# Tuning a nanobody against a STAS domain-containing protein

The target is a STAS domain-containing protein, or possibly one domain of it: MRASLQVSTQVGPGQAVLRLAGDCDEDTEQSLGESLTKVLAQAPPVLEIDLSGLNFGDSSLLHALLRALRAQESRQGRLVLRGPLSSRVRQLFRQSGTMGVFEDCLEEGGNDGSRRSGTTRSAGGSDVGEVAES

The site is a mostly helical surface with a short loop, mixing hydrophobic and charged side chains. The starting nanobody is: QVQLQESGGGLVQPGGSLRLSCAASGSISEIYLAGWYRQTPGNQRELVATILSTGKTYYADSLKGRFTISRENAENTVYLQMNSLKPEDTAIYYCKYFVLTPSGKTYEYWGQGTQVTVSS

Predicted starting complex, target first:
């Protein structure tokens, strides 16, 4: 059996992109973790994690994303999560209580470059992001 | 090996207040993200609030700002202040920690729950 998760990386000046396709679960946790470690070692000012090809994720995905977020925050870098999210990944974020955290990073624009529309919003469609009233 | 224990629950009159706390039994690394959830019989656990190690907070849309999550950085302790309590807040309240180790491994821990009962 070949990996149920495909992970690819592109590192360039000012940005790194980590693309995830398929299913992220405990069986893929090590390979995802290794790829993430290598990308983070490059200290990219912007790290994009492309989730648009991801069909499923569990706590392994959450842990990787939280690790990436913490790493970028600790060096004042930026994390971008590229959507659109599958319904299963979106539900994972809601049920785990991480949706608010990740929606701040989420960009729903496609990864096919610019199709034609010039206007790209940086936030997700529905704004149920932070509900911080403290 | 690590267990979270909630405390501060109990019986309270409508309009009253409670402060829940969550503490670990054992040695844990940094708590990067923590949260409070609640559950009534026959229903799934629902998110109440989450807080990052930076102090940034997130609350479920269904709350009216009556609850405040906070954390004590030096003690790795997380709190939920619940004010203006109503009978519908009656539930078992659970804390949950996402812990990141220096080596980059992550762990997810749930507490055992504390009962909050709001009744006249």
């Amino acid at each position: 059996m070949r990996a149920s998760l495909q992970v690819s990386t592109q590192v360039g000046p000012g940005q790194a992109v980590l693309r995830l396709a398929g299913d992220c679960d405990e069986d893929t946790e090590q390979s995802l973790g290794e790829s993430l470690t290598k990308v983070l070692a490059q200290a990219p000012p912007v790290l994009e994690i492309d989730l648009s090809g991801l069909n499923f994720g569990d706590s392994s995905l959450l842990h990787a994303l939280l690790r990436a977020l913490r790493a970028q925050e600790s060096r004042q870098g930026r994390l971008v999560l590229r959507g659109p999210l599958s319904s299963r990944v979106r539900q994972l974020f809601r049920q785990s209580g991480t949706m608010g955290v990740f929606e701040d990073c989420l960009e729903e624009g496609g990864n096919d470059g610019s199709r034609r529309s010039g206007t790209t919003r940086s936030a997700g469609g529905s704004d149920v992001g932070e509900v911080a009233e403290s | 090996q690590v267990q979270l224990q909630e405390s501060g629950g109990g019986l309270v009159q409508p309009g009253g207040s409670l402060r829940l706390s969550c503490a670990a039994s054992g040695s844990i690394s940094e708590i990067y993200l923590a949260g409070w959830y609640r559950q009534t019989p026959g229903n799934q656990r629902e998110l109440v609030a989450t807080i990052l190690s930076t102090g940034k907070t997130y609350y479920a849309d269904s709350l009216k700002g009556r609850f405040t999550i906070s954390r004590e950085n030096a003690e790795n302790t997380v709190y939920l202040q619940m004010n203006s309590l109503k009978p519908e807040d009656t539930a078992i309240y659970y804390c949950k920690y996402f812990v990141l180790t220096p080596s980059g491994k992550t762990y997810e821990y749930w507490g055992q729950g504390t009962q909050v009962t709001v009744s006249s």

Every structure and binding outcome here is a computational prediction, with no measurement behind it. Numbering runs sequentially along each chain and follows no antibody scheme. Replacements are always in the binder, and each candidate is built from and compared with the incumbent, the best design so far.

## 1. Y32S, L52I and Y58W

Y32 in CDR1 rests on target L66 and R70. In CDR2, L52 touches target V101, while Y58 covers target G100 and V101 and hydrogen-bonds to D104. This candidate is flagged as probably looser than the incumbent.

The binder shifts: S32 only grazes L66, I52 reaches target L69 and V101, and W58 keeps just G100. Lost tyrosine contacts may be responsible, but no replacement is isolated.

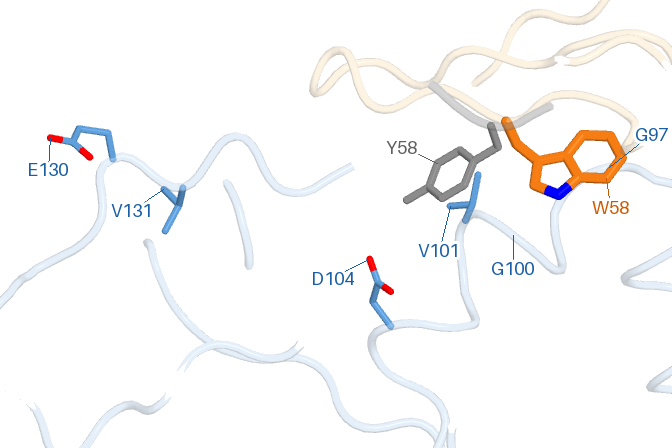
Y58W, with the old side chain gray, the new one orange, and target residues including G100, V101 and D104 blue. Only one of the repeated predictions is pictured each time, with dashes for its possible hydrogen bonds; a bond that most other predictions lack is treated as absent in the text.

## 2. Y32L, T50I and Y58W

Y32 contacts target L66 and R70, and Y58 contacts G100, V101 and D104. T50 in CDR2 hydrogen-bonds to the backbone of target G97. Predicted affinity shows a steep decline from the incumbent.

No reliable complex emerges. Isoleucine cannot make threonine's side-chain hydrogen bond, which is one possible cause among several.

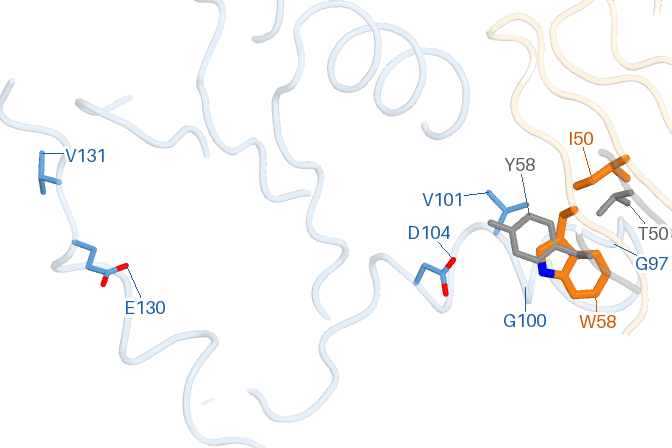
Y58W and T50I near target G97, G100, V101 and D104.

## 3. Y58G

One change is made, deleting the side chain that spans target G100, V101 and D104. The computed outcome for binding is a decline.

The binder's placement becomes uncertain. Glycine offers neither ring nor hydroxyl, and may also make the backbone more flexible.

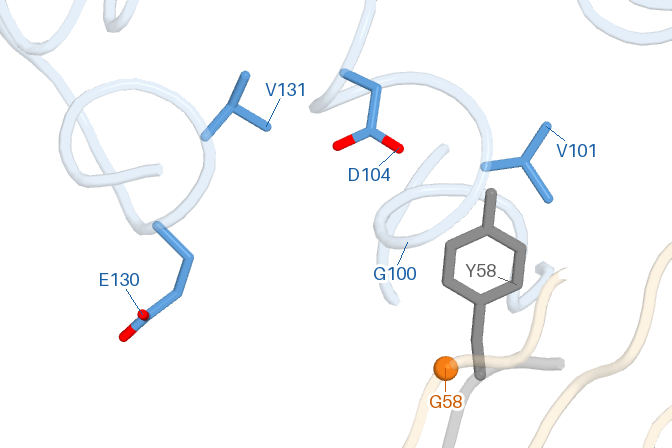
Y58G beside target G100, V101 and D104.

## 4. Y58S

Serine takes over from the tyrosine on target G100, V101 and D104. This leaves the modelled hold looser than the incumbent's.

S58 merely brushes target G97 and G100, the binder moves, and framework Y37 loses its hydrogen bond to the target S96 backbone. Serine's hydroxyl probably cannot reach as far as D104.

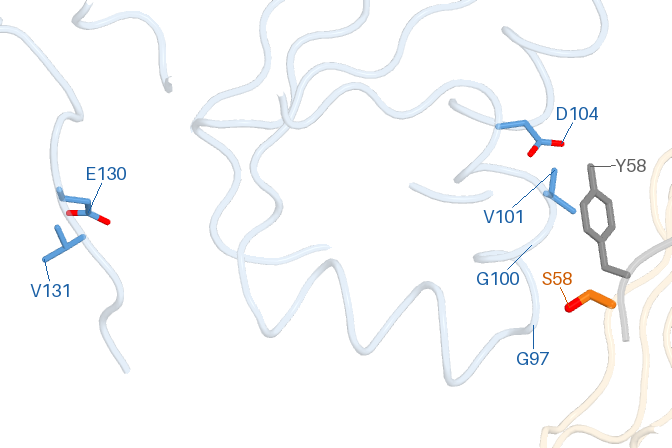
Y58S with target G97, G100, V101 and D104.

## 5. Y32F, L52K and Y58R

The outgoing residues touch target L66 and R70 (Y32), V101 (L52), and G100, V101 and D104 (Y58). Carrying these replacements, the nanobody is predicted to be a weaker binder than the incumbent.

There is no dependable pose to inspect. Putting two charges beside hydrophobic V101 may cost more than any attraction to D104 repays.

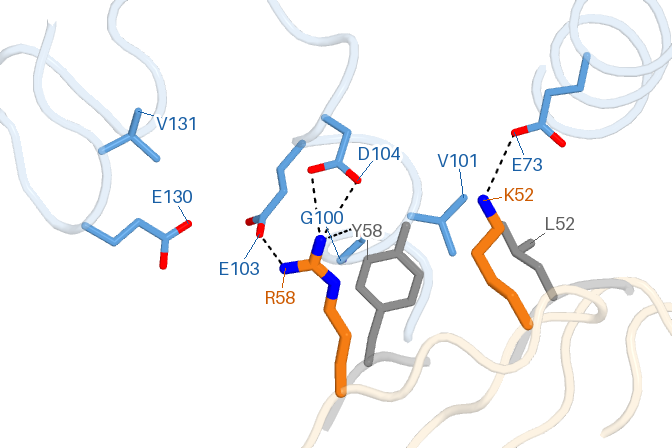
Y58R and L52K near target E73, V101, E103 and D104.

## 6. L52G, F98E and G104K

L52 leans on target V101. In CDR3, F98 sits against target L62, H63 and L66, while binder G104 has no consistent partner. The trio seems to diminish predicted affinity sharply.

The new contacts cannot be assigned. F98E is a natural suspect, since burying a carboxylate against leucines is costly, but the other replacements could contribute.

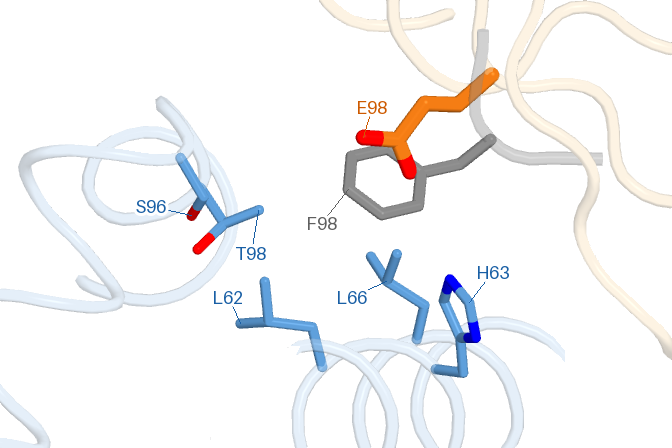
F98E among target L62, H63, L66, S96 and T98.

## 7. Y58L

Leucine replaces the ring over target G100 and V101 and the hydroxyl bonded to D104. The prediction flags it as much looser than the incumbent.

No convincing arrangement is found. Hydrophobicity alone apparently cannot stand in for tyrosine, though why leucine fares worse than glycine is unexplained.

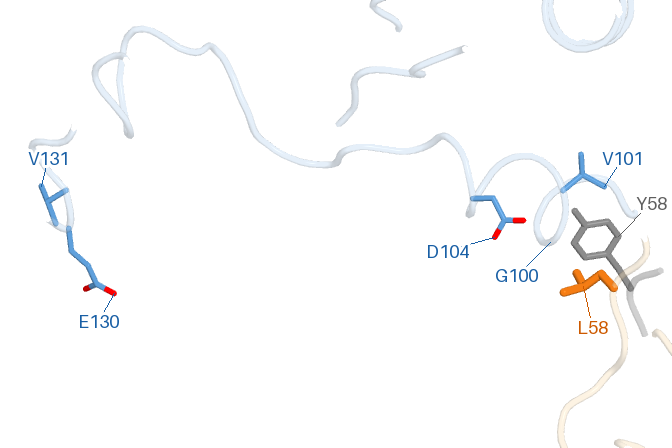
Y58L next to target G100, V101 and D104.

## 8. E30D, Y58F and Y107K

E30 in CDR1 forms a salt bridge with target R70, Y58 bonds to target D104, and Y107 in CDR3 makes no lasting contact. Computed affinity falls below the incumbent's.

D30 retains the bridge and F58 still covers G100 and V101, but the D104 hydrogen bond disappears, as does binder T50's bond to target G97. The missing hydroxyl plausibly matters, although it is not tested alone.

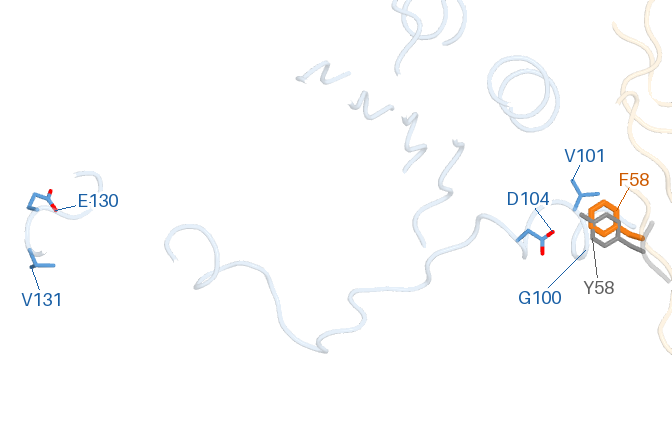
Y58F alongside target G100, V101 and D104.

## 9. Y32L

The CDR1 tyrosine lying against target L66 and R70 becomes leucine. The predicted outcome is a large improvement, and this candidate becomes the incumbent.

L32 packs against R70 and the binder resettles. Its L52 gains target L69, E108 hydrogen-bonds to target S59, and T106 now uses its backbone to bond target H63, although T50 loses its G97 bond. A smaller hydrophobic side chain may let the whole face seat better. This also suggests that candidate 2 suffers from T50I, Y58W or both.

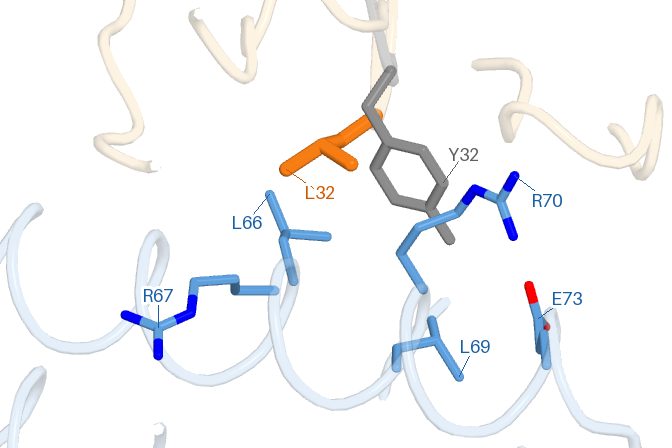
Y32L facing target L66, R67, L69, R70 and E73.

## 10. T54S, K56R and Y58N

In the incumbent's CDR2, T54 touches target E73, K56 salt-bridges to target D104, and Y58 covers G100 and V101 while bonding to D104. K56 and Y58 also touch target D127. The replacements leave the modelled hold tighter, so all three join Y32L in the incumbent.

In the shifted pose, R56 keeps the salt bridge, lies against V101 and D104, and hydrogen-bonds to the G100 backbone. S54 and N58 make only glancing contacts, while binder Y37 and T50 gain bonds to the backbones of target Q95 and G97. Arginine may be taking over the tyrosine's job, which would explain why Y58 can now be given up.

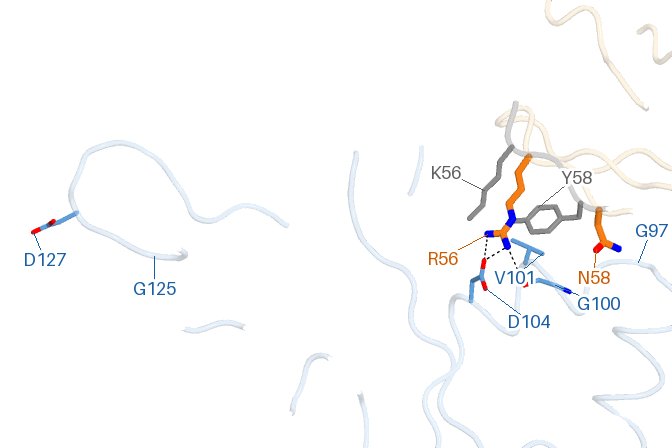
K56R and Y58N near target G97, G100, V101, D104 and D127.

## 11. S53G, R56W and N58D

S53 in CDR2 skims target R70, R56 engages target G100, V101 and D104, and N58 brushes G97 and G100. With these replacements, the nanobody is expected to bind far more weakly than the incumbent.

W56 touches G100 and V101 but offers no salt bridge, G53 loses contact, and D58 grazes target G97 and V128. The binder moves, and T106 and E108 lose their bonds to target H63. Removing a positive charge and adding a negative one probably suits the D104 region poorly.

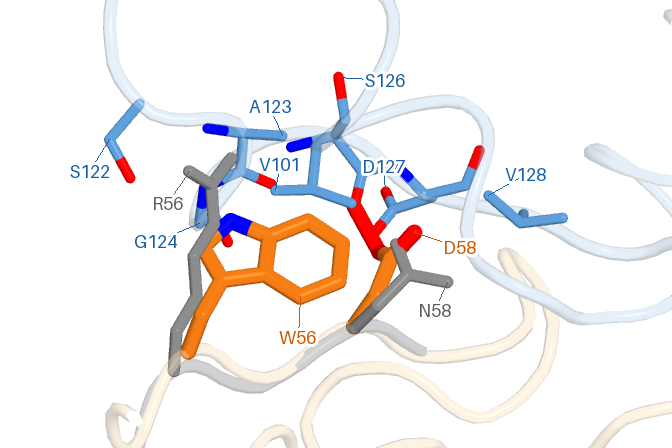
R56W and N58D, with the old binder laid onto the new pose, near target V101, D127 and V128.

## 12. R56P

Proline replaces the arginine holding target G100, V101 and D104. This appears to reduce predicted affinity.

P56 has no stable contact. The binder repositions and picks up others, including S54 to target E73, but loses its bonds to the Q95 and G97 backbones. That supports a role for arginine's reach and charge, though proline may also strain the backbone.

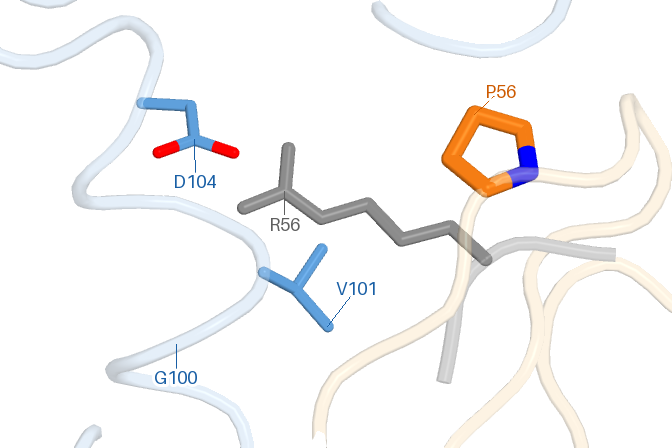
R56P beside target G100, V101 and D104.

## 13. L32E, L33Y and G104N

In the incumbent's CDR1, L32 contacts target L66 and R70, and L33 contacts L66. Binder G104 just reaches target R67. This candidate is flagged as far looser in the prediction.

No trustworthy pose results. Glutamate might pair with R70, but charge and extra bulk around L66 could spoil a snug hydrophobic fit. The individual effects remain unknown.

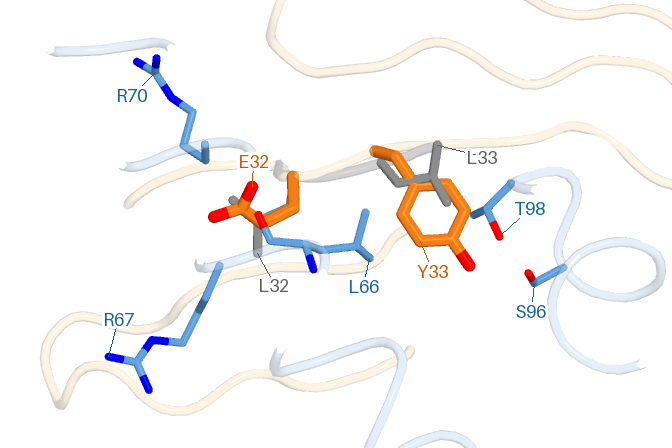
L33Y and L32E, with the variant laid onto the earlier design's pose, near target L66, R67 and R70.

## 14. N58S

Serine replaces an asparagine that only lightly touches target G97 and G100. Computed affinity shows a decline from the incumbent.

S58 grazes G100. Binder S54 and R56 gain polar contacts with target E73, but R56 leaves V101, and the bonds to the Q95 and G97 backbones vanish. N58 may therefore help indirectly, by keeping its neighbours aligned.

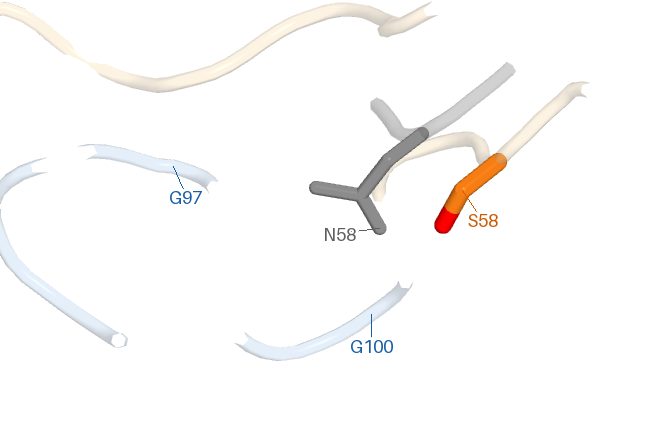
N58S with target G97 and G100.

## 15. S54T

Position 54, whose serine scarcely meets target E73, returns to threonine. The predicted outcome for binding is a large decline.

T54 presses against E73 and hydrogen-bonds to it, and R56 bridges to E73 too. However, the pose changes, L32 leaves target L66, and the Q95 and G97 backbone bonds are lost. Alongside R56 and N58, the extra methyl seems to favor a local contact at the expense of the wider fit.

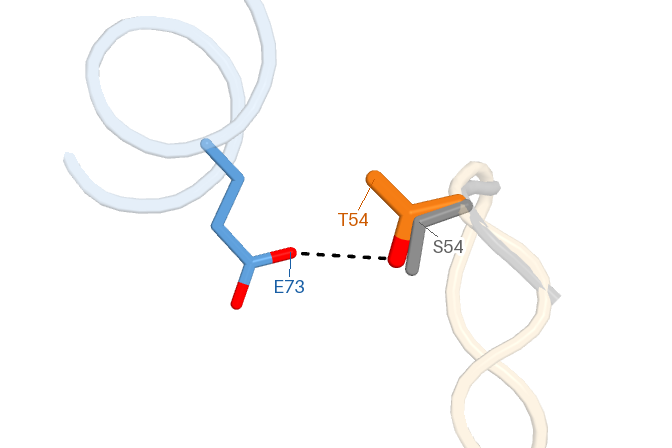
S54T by target E73, with the old binder laid onto the new pose.

## The resulting design and what the target wants

The best design is candidate 10, carrying Y32L, T54S, K56R and Y58N. It has a confidently modelled interface and is predicted to bind far better than the starting nanobody.

Its sequence is: QVQLQESGGGLVQPGGSLRLSCAASGSISEILLAGWYRQTPGNQRELVATILSSGRTNYADSLKGRFTISRENAENTVYLQMNSLKPEDTAIYYCKYFVLTPSGKTYEYWGQGTQVTVSS

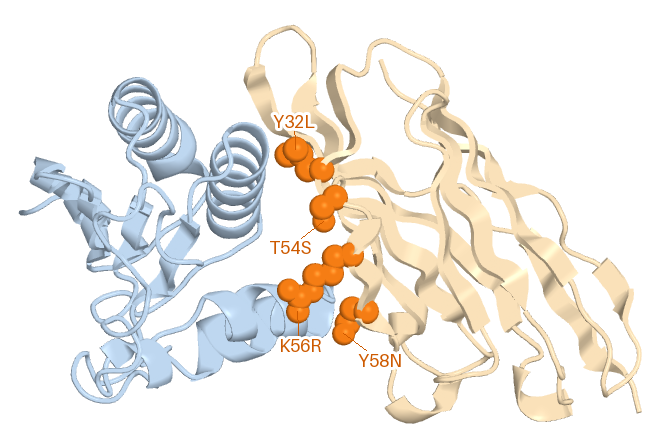
The whole final complex, with the target pale blue, the binder pale orange, and side chains that differ from the start as orange spheres.

The predictions favor hydrophobic side chains over the target's L62, L66, L69 and V101, supplied by binder L32, L33, L52 and F98. Leucine at 32 is the clearest single gain. Complementary charges flank this patch: binder E30 pairs with target R70, and the long R56 pairs with target D104 while also reaching G100 and V101.

Hydrogen bonds complete the modelled interface, running from binder Y37 and T50 to the target backbone at Q95 through G97, from T106 to H63, and from E108 to S59 and H63. Position 58 depends on context. Tyrosine beats every single replacement tried in the starting design, whereas asparagine works alongside S54 and R56, and there outperforms serine.

The predictions argue against losing the arginine at 56 or restoring threonine at 54 and, more tentatively, against putting charges on the hydrophobic patch. Judge any new contact by what happens elsewhere: the candidates that gain bonds to target E73 all lose those to Q95 and G97, and all are predicted to bind more weakly.